Researcher: The target is the very-short-patch-repair endonuclease from Hyphomicrobiales, with this sequence: MRKRMTAGEQKLWSELREFRRYYGIHVRKQAPIGPYVVDFVIHDKGLVVEVDGEHHCLPDQIMSDRRRDEWLAGQGYRVLRLTTGELGESFDGCIEEILKEIGLMK

The starting antibody Fv, numbered sequentially along each chain, is: VH: QVQLVQSGAEVKKPGASVKVSCKGSGYDFTNNYMHWVRQAPGQRLEWIGEIFPGDSEIKYNQKFKGRVTLTVDISASTAYMELSSLRSEDTAVYYCARTDTERPELGIDIWGQGTLVTVSS VL: DVVMTQSPLSLPVTPGEPASISCRSSQSVLYRGGQIYLNWYLQKPGQSPQLLIYGASNRYSGVPDRFSGSGSGTDFTLKISRVEAEDVGVYYCMQSLHFPFTFGQGTKVEIK

Co-folded model of the target and the binder:
Amino acid sequence: MRKRMTAGEQKLWSELREFRRYYGIHVRKQAPIGPYVVDFVIHDKGLVVEVDGEHHCLPDQIMSDRRRDEWLAGQGYRVLRLTTGELGESFDGCIEEILKEIGLMK
Amino acid sequence: QVQLVQSGAEVKKPGASVKVSCKGSGYDFTNNYMHWVRQAPGQRLEWIGEIFPGDSEIKYNQKFKGRVTLTVDISASTAYMELSSLRSEDTAVYYCARTDTERPELGIDIWGQGTLVTVSS
Amino acid sequence: DVVMTQSPLSLPVTPGEPASISCRSSQSVLYRGGQIYLNWYLQKPGQSPQLLIYGASNRYSGVPDRFSGSGSGTDFTLKISRVEAEDVGVYYCMQSLHFPFTFGQGTKVEIK
Repeated sequence: MRKRMTAGEQKLWSELREFRRYYGIHVRKQAPIGPYVVDFVIHDKGLVVEVDGEHHCLPDQIMSDRRRDEWLAGQGYRVLRLTTGELGESFDGCIEEILKEIGLMK
Repeated sequence: QVQLVQSGAEVKKPGASVKVSCKGSGYDFTNNYMHWVRQAPGQRLEWIGEIFPGDSEIKYNQKFKGRVTLTVDISASTAYMELSSLRSEDTAVYYCARTDTERPELGIDIWGQGTLVTVSS
Repeated sequence: DVVMTQSPLSLPVTPGEPASISCRSSQSVLYRGGQIYLNWYLQKPGQSPQLLIYGASNRYSGVPDRFSGSGSGTDFTLKISRVEAEDVGVYYCMQSLHFPFTFGQGTKVEIK
């Protein structure tokens, strides 16, 4: 059984994997942190990046996301949530937001 | 300090293969990119590809796709470039060079001494 | 592939006089956050290339201050304020934002 990233996650990963080359920043994909597996993490910056599909608009998912985000914050991680829509409409804007969160852009 | 020392000159016939080695010392071999670049006589420098030894991630210049293979031997701190199906146009000096991930802004900063590969019948 | 075009290709200079080399890329080499992936290298006769300027304008360690780089986007310049005999060789610009990495044709600087 193989885990597959969505198309949006694959596109984002293709850019984030180059951060090692251009910034010396190591990004890990599908990384375990405690009881959770996160889409992407930059451990050295305390940043988790999650790509949410349309199901994350449902009330039950919002509550679950809040609980997960609170637990991660207790471990020193901030969570940046990006939707597949945001990635499709403004991919470069999403990358800039990540760079701002890790202090590489104003 | 940081050194990249390459294997010696090679003479090959068309259709053969060549494998050039590059031993890195004075730095963390596994956490630095190794690039390969060639220079034919009187021609500009041409990037062949790169490998990251720590996870063996590779990028090739599509011009060489199918003919070039990049490998590493971590225990020997040595990178290899193998070019197959050699032609006379492959006669060049082949360089290894590195990028330090602790100073990524430098790009390619340190070069090996070069290895002359001559392809002639 | 991104084409790097240098001018002039041959540059005879009198010692003590200035020299200027231009490099133009067919695509921008300016990356997010203002980083520029444009380097200058000197290849002295019989030697490997050596890094002179990184990020278009930053001198590498040990490079004399008579060397300076400038430019943005697609147009770049390397200047030598007073050329010395040890500056003889071929100068290359290189871009490292777009794969494959590409070099200019080279500018041969000679004393005359």

Modeller: All structures and binding effects here are computed estimates, with no experimental test behind them.

Researcher: The first round is VH F52Y, in CDR-H2, where phenylalanine rests against the target's R20. What does a hydroxyl do?

Modeller: It is predicted to be neutral, so the starting design remains the reference, the best so far against which each mutation is judged. Tyrosine lies against R20 too, suggesting that the shared ring supplies the contact.

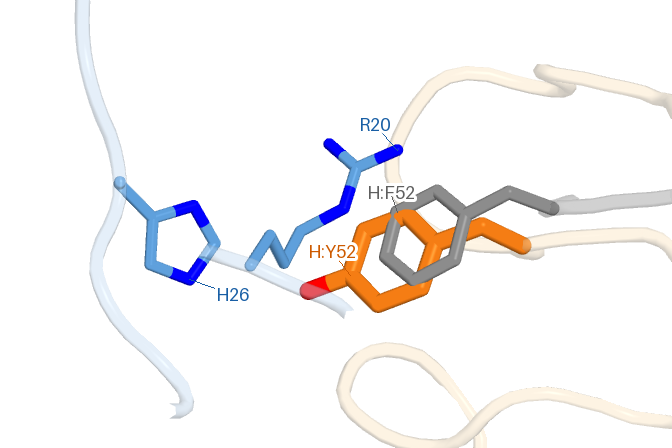
VH F52Y is shown near target R20 and H26, with the old side chain gray, the new one orange and target residues blue. Throughout, dashed lines are the polar contacts of just the one model drawn; only those that persist from model to model count as bonds in the text.

Researcher: VH E50, also in CDR-H2, forms a salt bridge with target R21. How does E50Y fare?

Modeller: It ranks about level with the reference, and E50 stays. Tyrosine lies against R21, which gains hydrogen bonds to the backbone of VL S96 and L97 and contact with VL F101. These may offset the lost salt bridges, which also include VH E57 to target R17 and VH K59 to target E18.

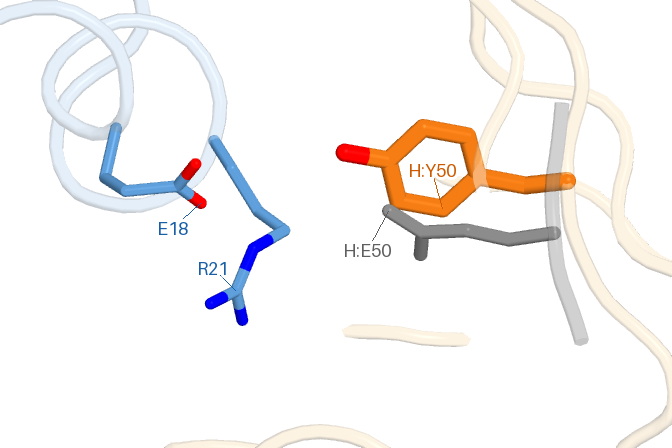
VH E50Y is shown with target E18 and R21.

Researcher: In CDR-H3, VH P104 sits against target Y22 and Y23. What happens with P104E?

Modeller: The modelled interaction gets far weaker, so proline is retained. No reliable pose emerges, which leaves no new contacts to interpret. One possibility is that a carboxylate is costly to bury beside these aromatic rings.

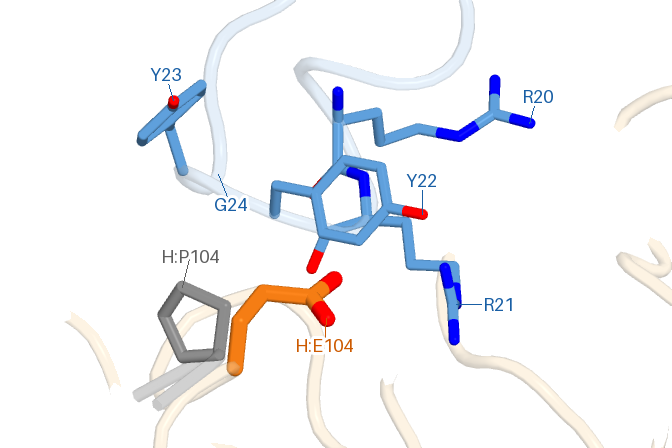
VH P104E is shown with the target stretch from R20 to G24.

Researcher: VL R32, in CDR-L1, makes salt bridges with target E15 and D92, has a backbone hydrogen bond with Y23, and touches I95 and L99. What about R32N?

Modeller: It ranks higher and becomes the reference. Yet asparagine has no steady target contact, and VL Y37 and L97 lose hydrogen bonds to target Y22, while VH T101 gains one to target H26. The contacts do not readily explain the gain. Perhaps stripping water from arginine here costs more than its salt bridges repay.

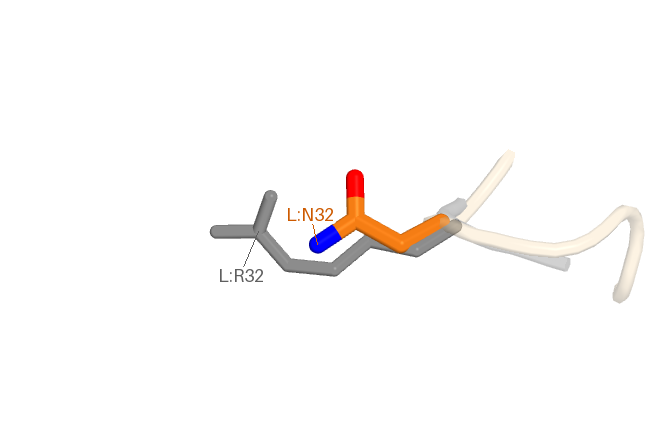
VL R32N is shown with the old binder laid onto the new pose and no target residue close enough to draw.

Researcher: With VL N32 making no steady contact, what does N32Y do?

Modeller: The modelled interaction gets stronger, and Y32 is carried forward. Tyrosine nestles against target E15, D92, I95 and L99, hydrogen bonds to D92 and makes a backbone hydrogen bond with Y23. Neighboring VL Y31 gains packing and a hydrogen bond with E15, although the bond from VH T101 to target H26 goes. An uncharged ring with a polar tip probably suits this partly hydrophobic, partly acidic patch.

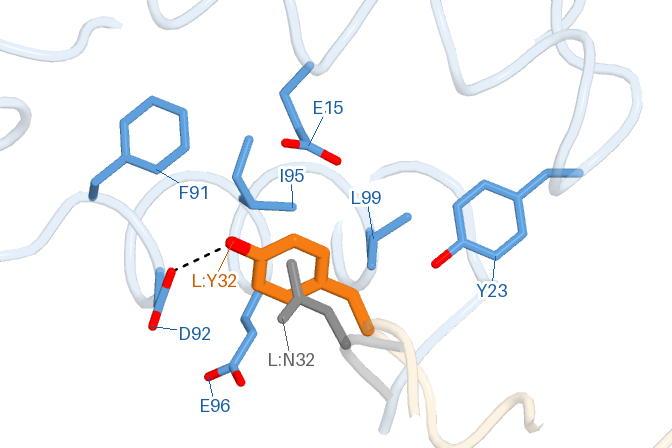
VL N32Y is shown among target E15, Y23, D92, I95 and L99, with the old binder laid onto the new pose.

Researcher: In this reference, VH N31 of CDR-H1 hydrogen bonds to target H26. Does N31D change anything?

Modeller: The ranking hardly moves, and N31 stays. Aspartate keeps the hydrogen bond to H26, so a similar shape seems to do the same job with or without a charge.

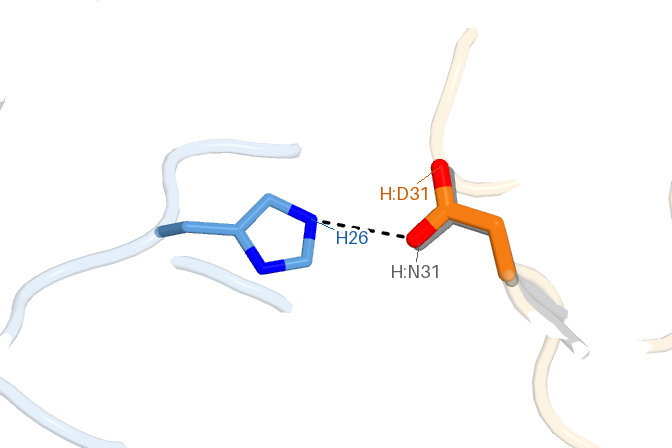
VH N31D is shown beside target H26.

Researcher: VL L97, in CDR-L3, leans on target Y22 and hydrogen bonds to it through the backbone. How does L97Y compare?

Modeller: It scores below the reference and is dropped. The backbone bond survives, but the packing against Y22 disappears. The longer, flat ring probably cannot settle where leucine fits.

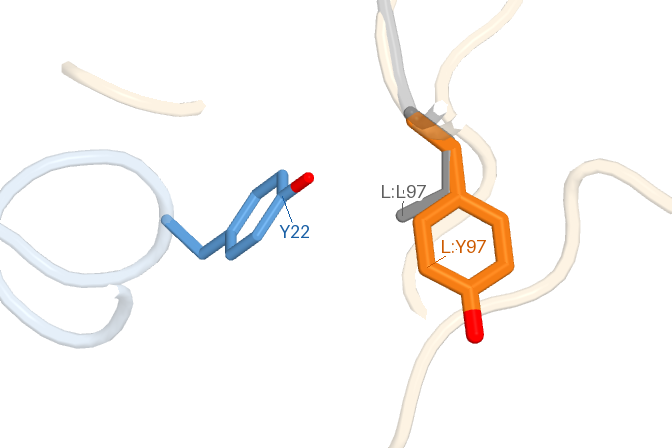
VL L97Y is shown beside target Y22.

Researcher: Back in CDR-L1, VL G33 only grazes target Y23, L99, L104 and M105. What is the prediction for G33N?

Modeller: It is predicted to be strongly deleterious, so glycine stays. Asparagine presses against Y23, but VH P104 loses its packing on that residue, as does VL Y31 on target E15 and VH K59 on target R21. A side chain here may crowd the interface, or the loop may need a backbone shape that glycine adopts more easily.

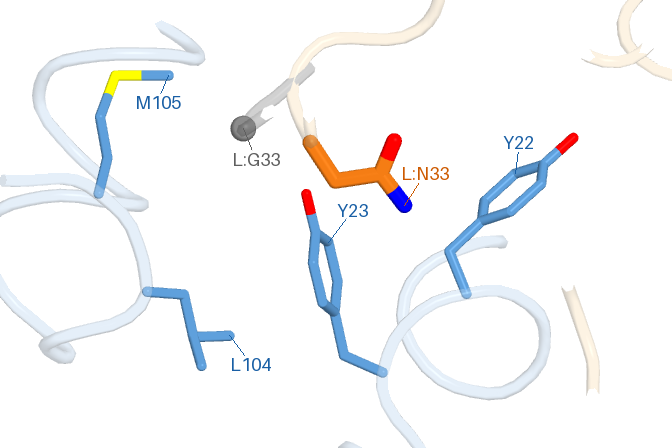
VL G33N is shown with target Y22, Y23, L104 and M105.

Researcher: VH P53, in CDR-H2, has no consistent contact with the target. What comes of P53A?

Modeller: It scores about the same and is not adopted. Alanine makes no steady contact either, and VH Y33 loses its packing against target R20. The loop apparently tolerates giving up proline's rigidity.

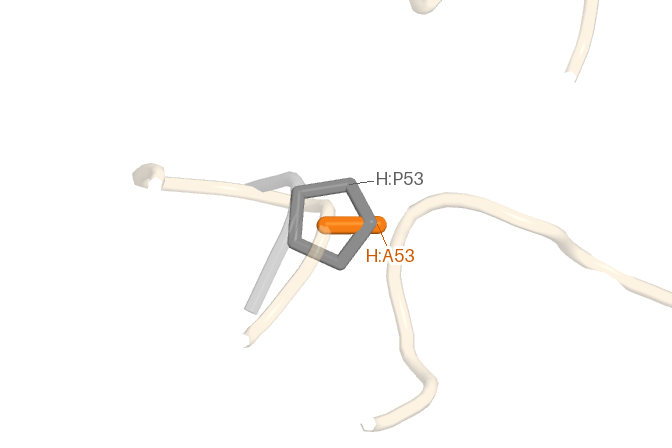
VH P53A is shown with no target residue near enough to draw.

Researcher: VH K59 forms a salt bridge with target E18, but also lies against the like-charged R21. How does K59Q rank?

Modeller: Roughly level, leaving the reference unchanged. Glutamine loses the salt bridge and only brushes R21. Removing an attraction and a repulsion together may leave little net effect.

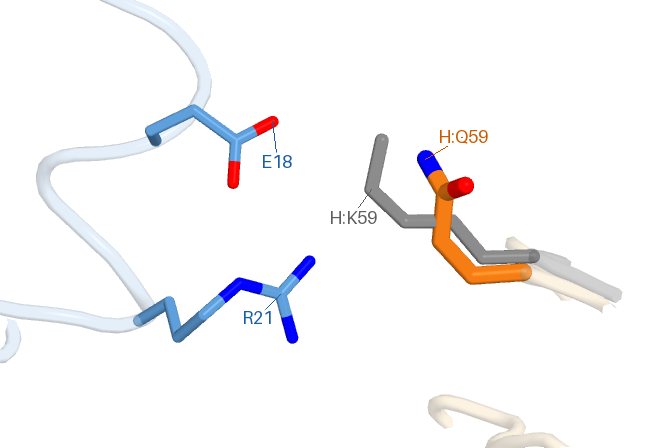
VH K59Q is shown with target E18 and R21.

Researcher: VL Y37, in CDR-L1, rests on target Y22 and, in the current reference, hydrogen bonds to its backbone. What about Y37Q?

Modeller: It ranks far higher, and the reference now carries VL Y32 and Q37. Glutamine still touches Y22, while VL Q35 takes over the hydrogen bond to its backbone. Packing is lost between VL L97 and Y22, and between VH K59 and target R21. A slimmer side chain may let the loop settle better around Y22, though the contacts alone do not explain so large a gain.

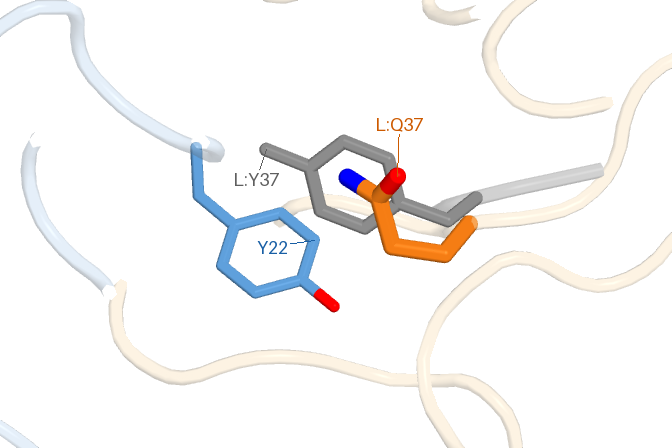
VL Y37Q is shown beside target Y22.

Researcher: The backbone of VL S96, in CDR-L3, hydrogen bonds to target Y22. What does S96I do?

Modeller: The mutation is predicted to be neutral, and serine is kept. The bond persists, as is plausible for one made by the main chain. VL L97 regains packing against Y22 and VL F101 meets target R21, without evident benefit.

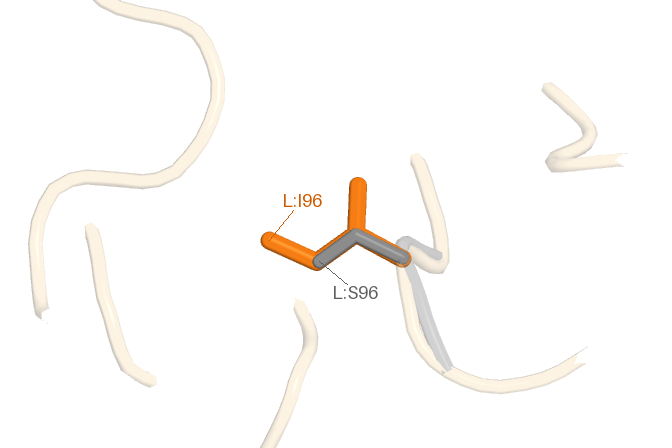
VL S96I is shown with no target residue within drawing range.

Researcher: VH T101, in CDR-H3, makes only glancing contact with target R20 and G24. And T101I?

Modeller: The modelled interaction is about as strong as before, so T101 remains. Isoleucine does pack against R20, but nonpolar contact beside a charged residue may be worth little here.

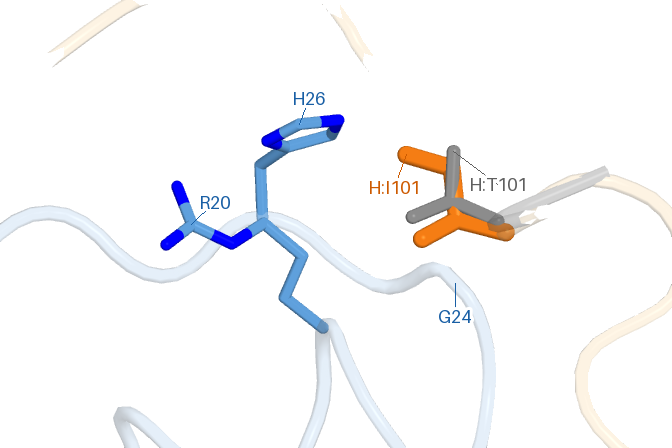
VH T101I is shown with target R20, G24 and H26.

Researcher: This round returns to VH P104, still against target Y22 and Y23. How does P104T do?

Modeller: It ranks alongside the reference, which keeps proline. Threonine contacts target R21 and Y22 and hydrogen bonds to the Y22 backbone, perhaps compensating for the lost Y23 contact. Proline thus seems replaceable, and glutamate's penalty more likely reflects its charge or length, although the reference differs between those rounds.

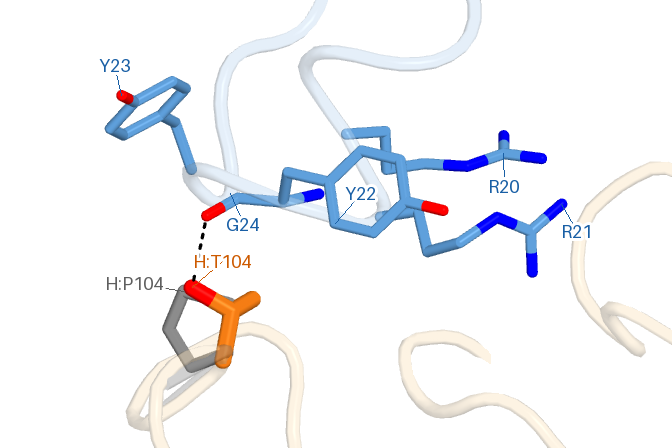
VH P104T is shown with target residues R20 through G24.

Researcher: VH E50 still has its salt bridge with target R21. What happens with E50W?

Modeller: It ranks lower and is set aside. Tryptophan scarcely reaches R21, VH K59 loses its salt bridge with target E18, and the backbone bond of VL S96 shifts from target Y22 to R21. VL L97 and F101 gain some packing. Unlike tyrosine, the bulkier ring seems unable to replace the salt bridge with a good R21 contact of its own.

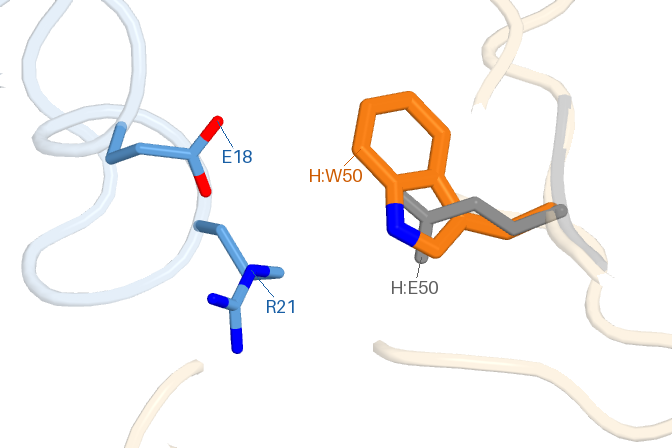
VH E50W is shown with target E18 and R21.

Researcher: VL Y32 now lies against target E15, D92 and I95, with hydrogen bonds to D92 and, through the backbone, Y23. What does Y32R do alongside VL Q37?

Modeller: The modelled interaction gets weaker, so tyrosine stays. Arginine recovers its salt bridges with E15 and D92, keeps the Y23 bond and touches I95 and L99. However, VL Y31 loses its hold on E15, and VL L97 its bond to target Y22. Arginine may compete with Y31 for E15, in addition to the cost of shedding water that could explain why it also trails asparagine.

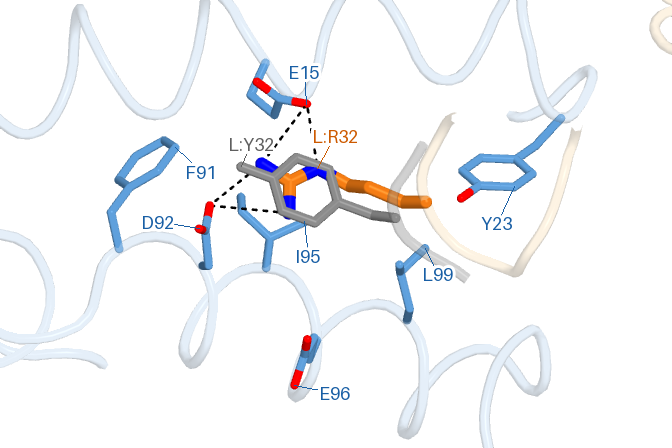
VL Y32R is shown among target E15, Y23, D92, I95 and L99.

Researcher: VH E57, in CDR-H2, forms salt bridges with target R17 and R20, close to the like-charged E18. How does E57W compare?

Modeller: It is predicted to be neutral and is not carried forward. Tryptophan lies against R17, while VH T101 gains contact with target R20 and VL F101 with target R21. New packing and less repulsion may balance the lost salt bridges, including that from VH K59 to E18.

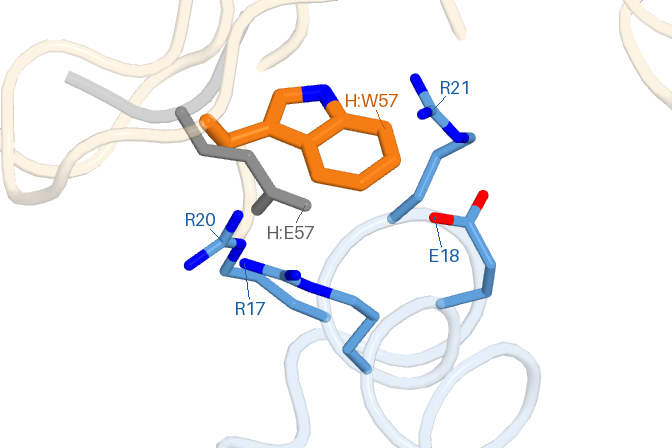
VH E57W is shown with target R17, E18, R20 and R21.

Researcher: Which design ranks highest overall?

Modeller: The one carrying VL R32Y and VL Y37Q, which scores far above the start and has a confidently predicted interface. Its sequence is: VH: QVQLVQSGAEVKKPGASVKVSCKGSGYDFTNNYMHWVRQAPGQRLEWIGEIFPGDSEIKYNQKFKGRVTLTVDISASTAYMELSSLRSEDTAVYYCARTDTERPELGIDIWGQGTLVTVSS VL: DVVMTQSPLSLPVTPGEPASISCRSSQSVLYYGGQIQLNWYLQKPGQSPQLLIYGASNRYSGVPDRFSGSGSGTDFTLKISRVEAEDVGVYYCMQSLHFPFTFGQGTKVEIK

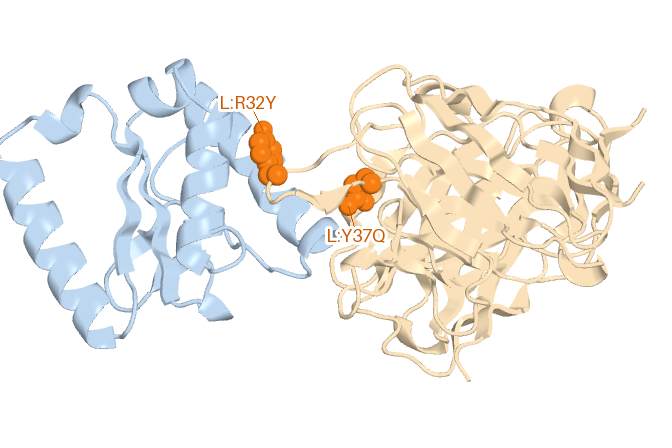
The whole final complex is shown with the target pale blue, the binder pale orange and the side chains that differ from the start as orange spheres.

Researcher: What does this target want from a binder?

Modeller: The predictions favor a close fit around target Y22 and Y23, largely from CDR-L1. At VL 32 they prefer tyrosine, facing target E15, D92 and I95 with support from VL Y31. They also favor glycine at VL 33, glutamine at VL 37 with VL Q35 bonding to the Y22 backbone, and leucine over tyrosine at VL 97. Either proline or threonine serves at VH 104.

The target's R17, R20 and R21 meet the acidic VH E50, D55 and E57 and the aromatic VH Y33, VH F52 and VL F99. Some of those salt bridges can be traded for packing, but no such trade ranks higher. The models argue against glutamate at VH 104, tryptophan at VH 50, asparagine at VL 33 and arginine at VL 32, even though that arginine pairs with the acids facing it.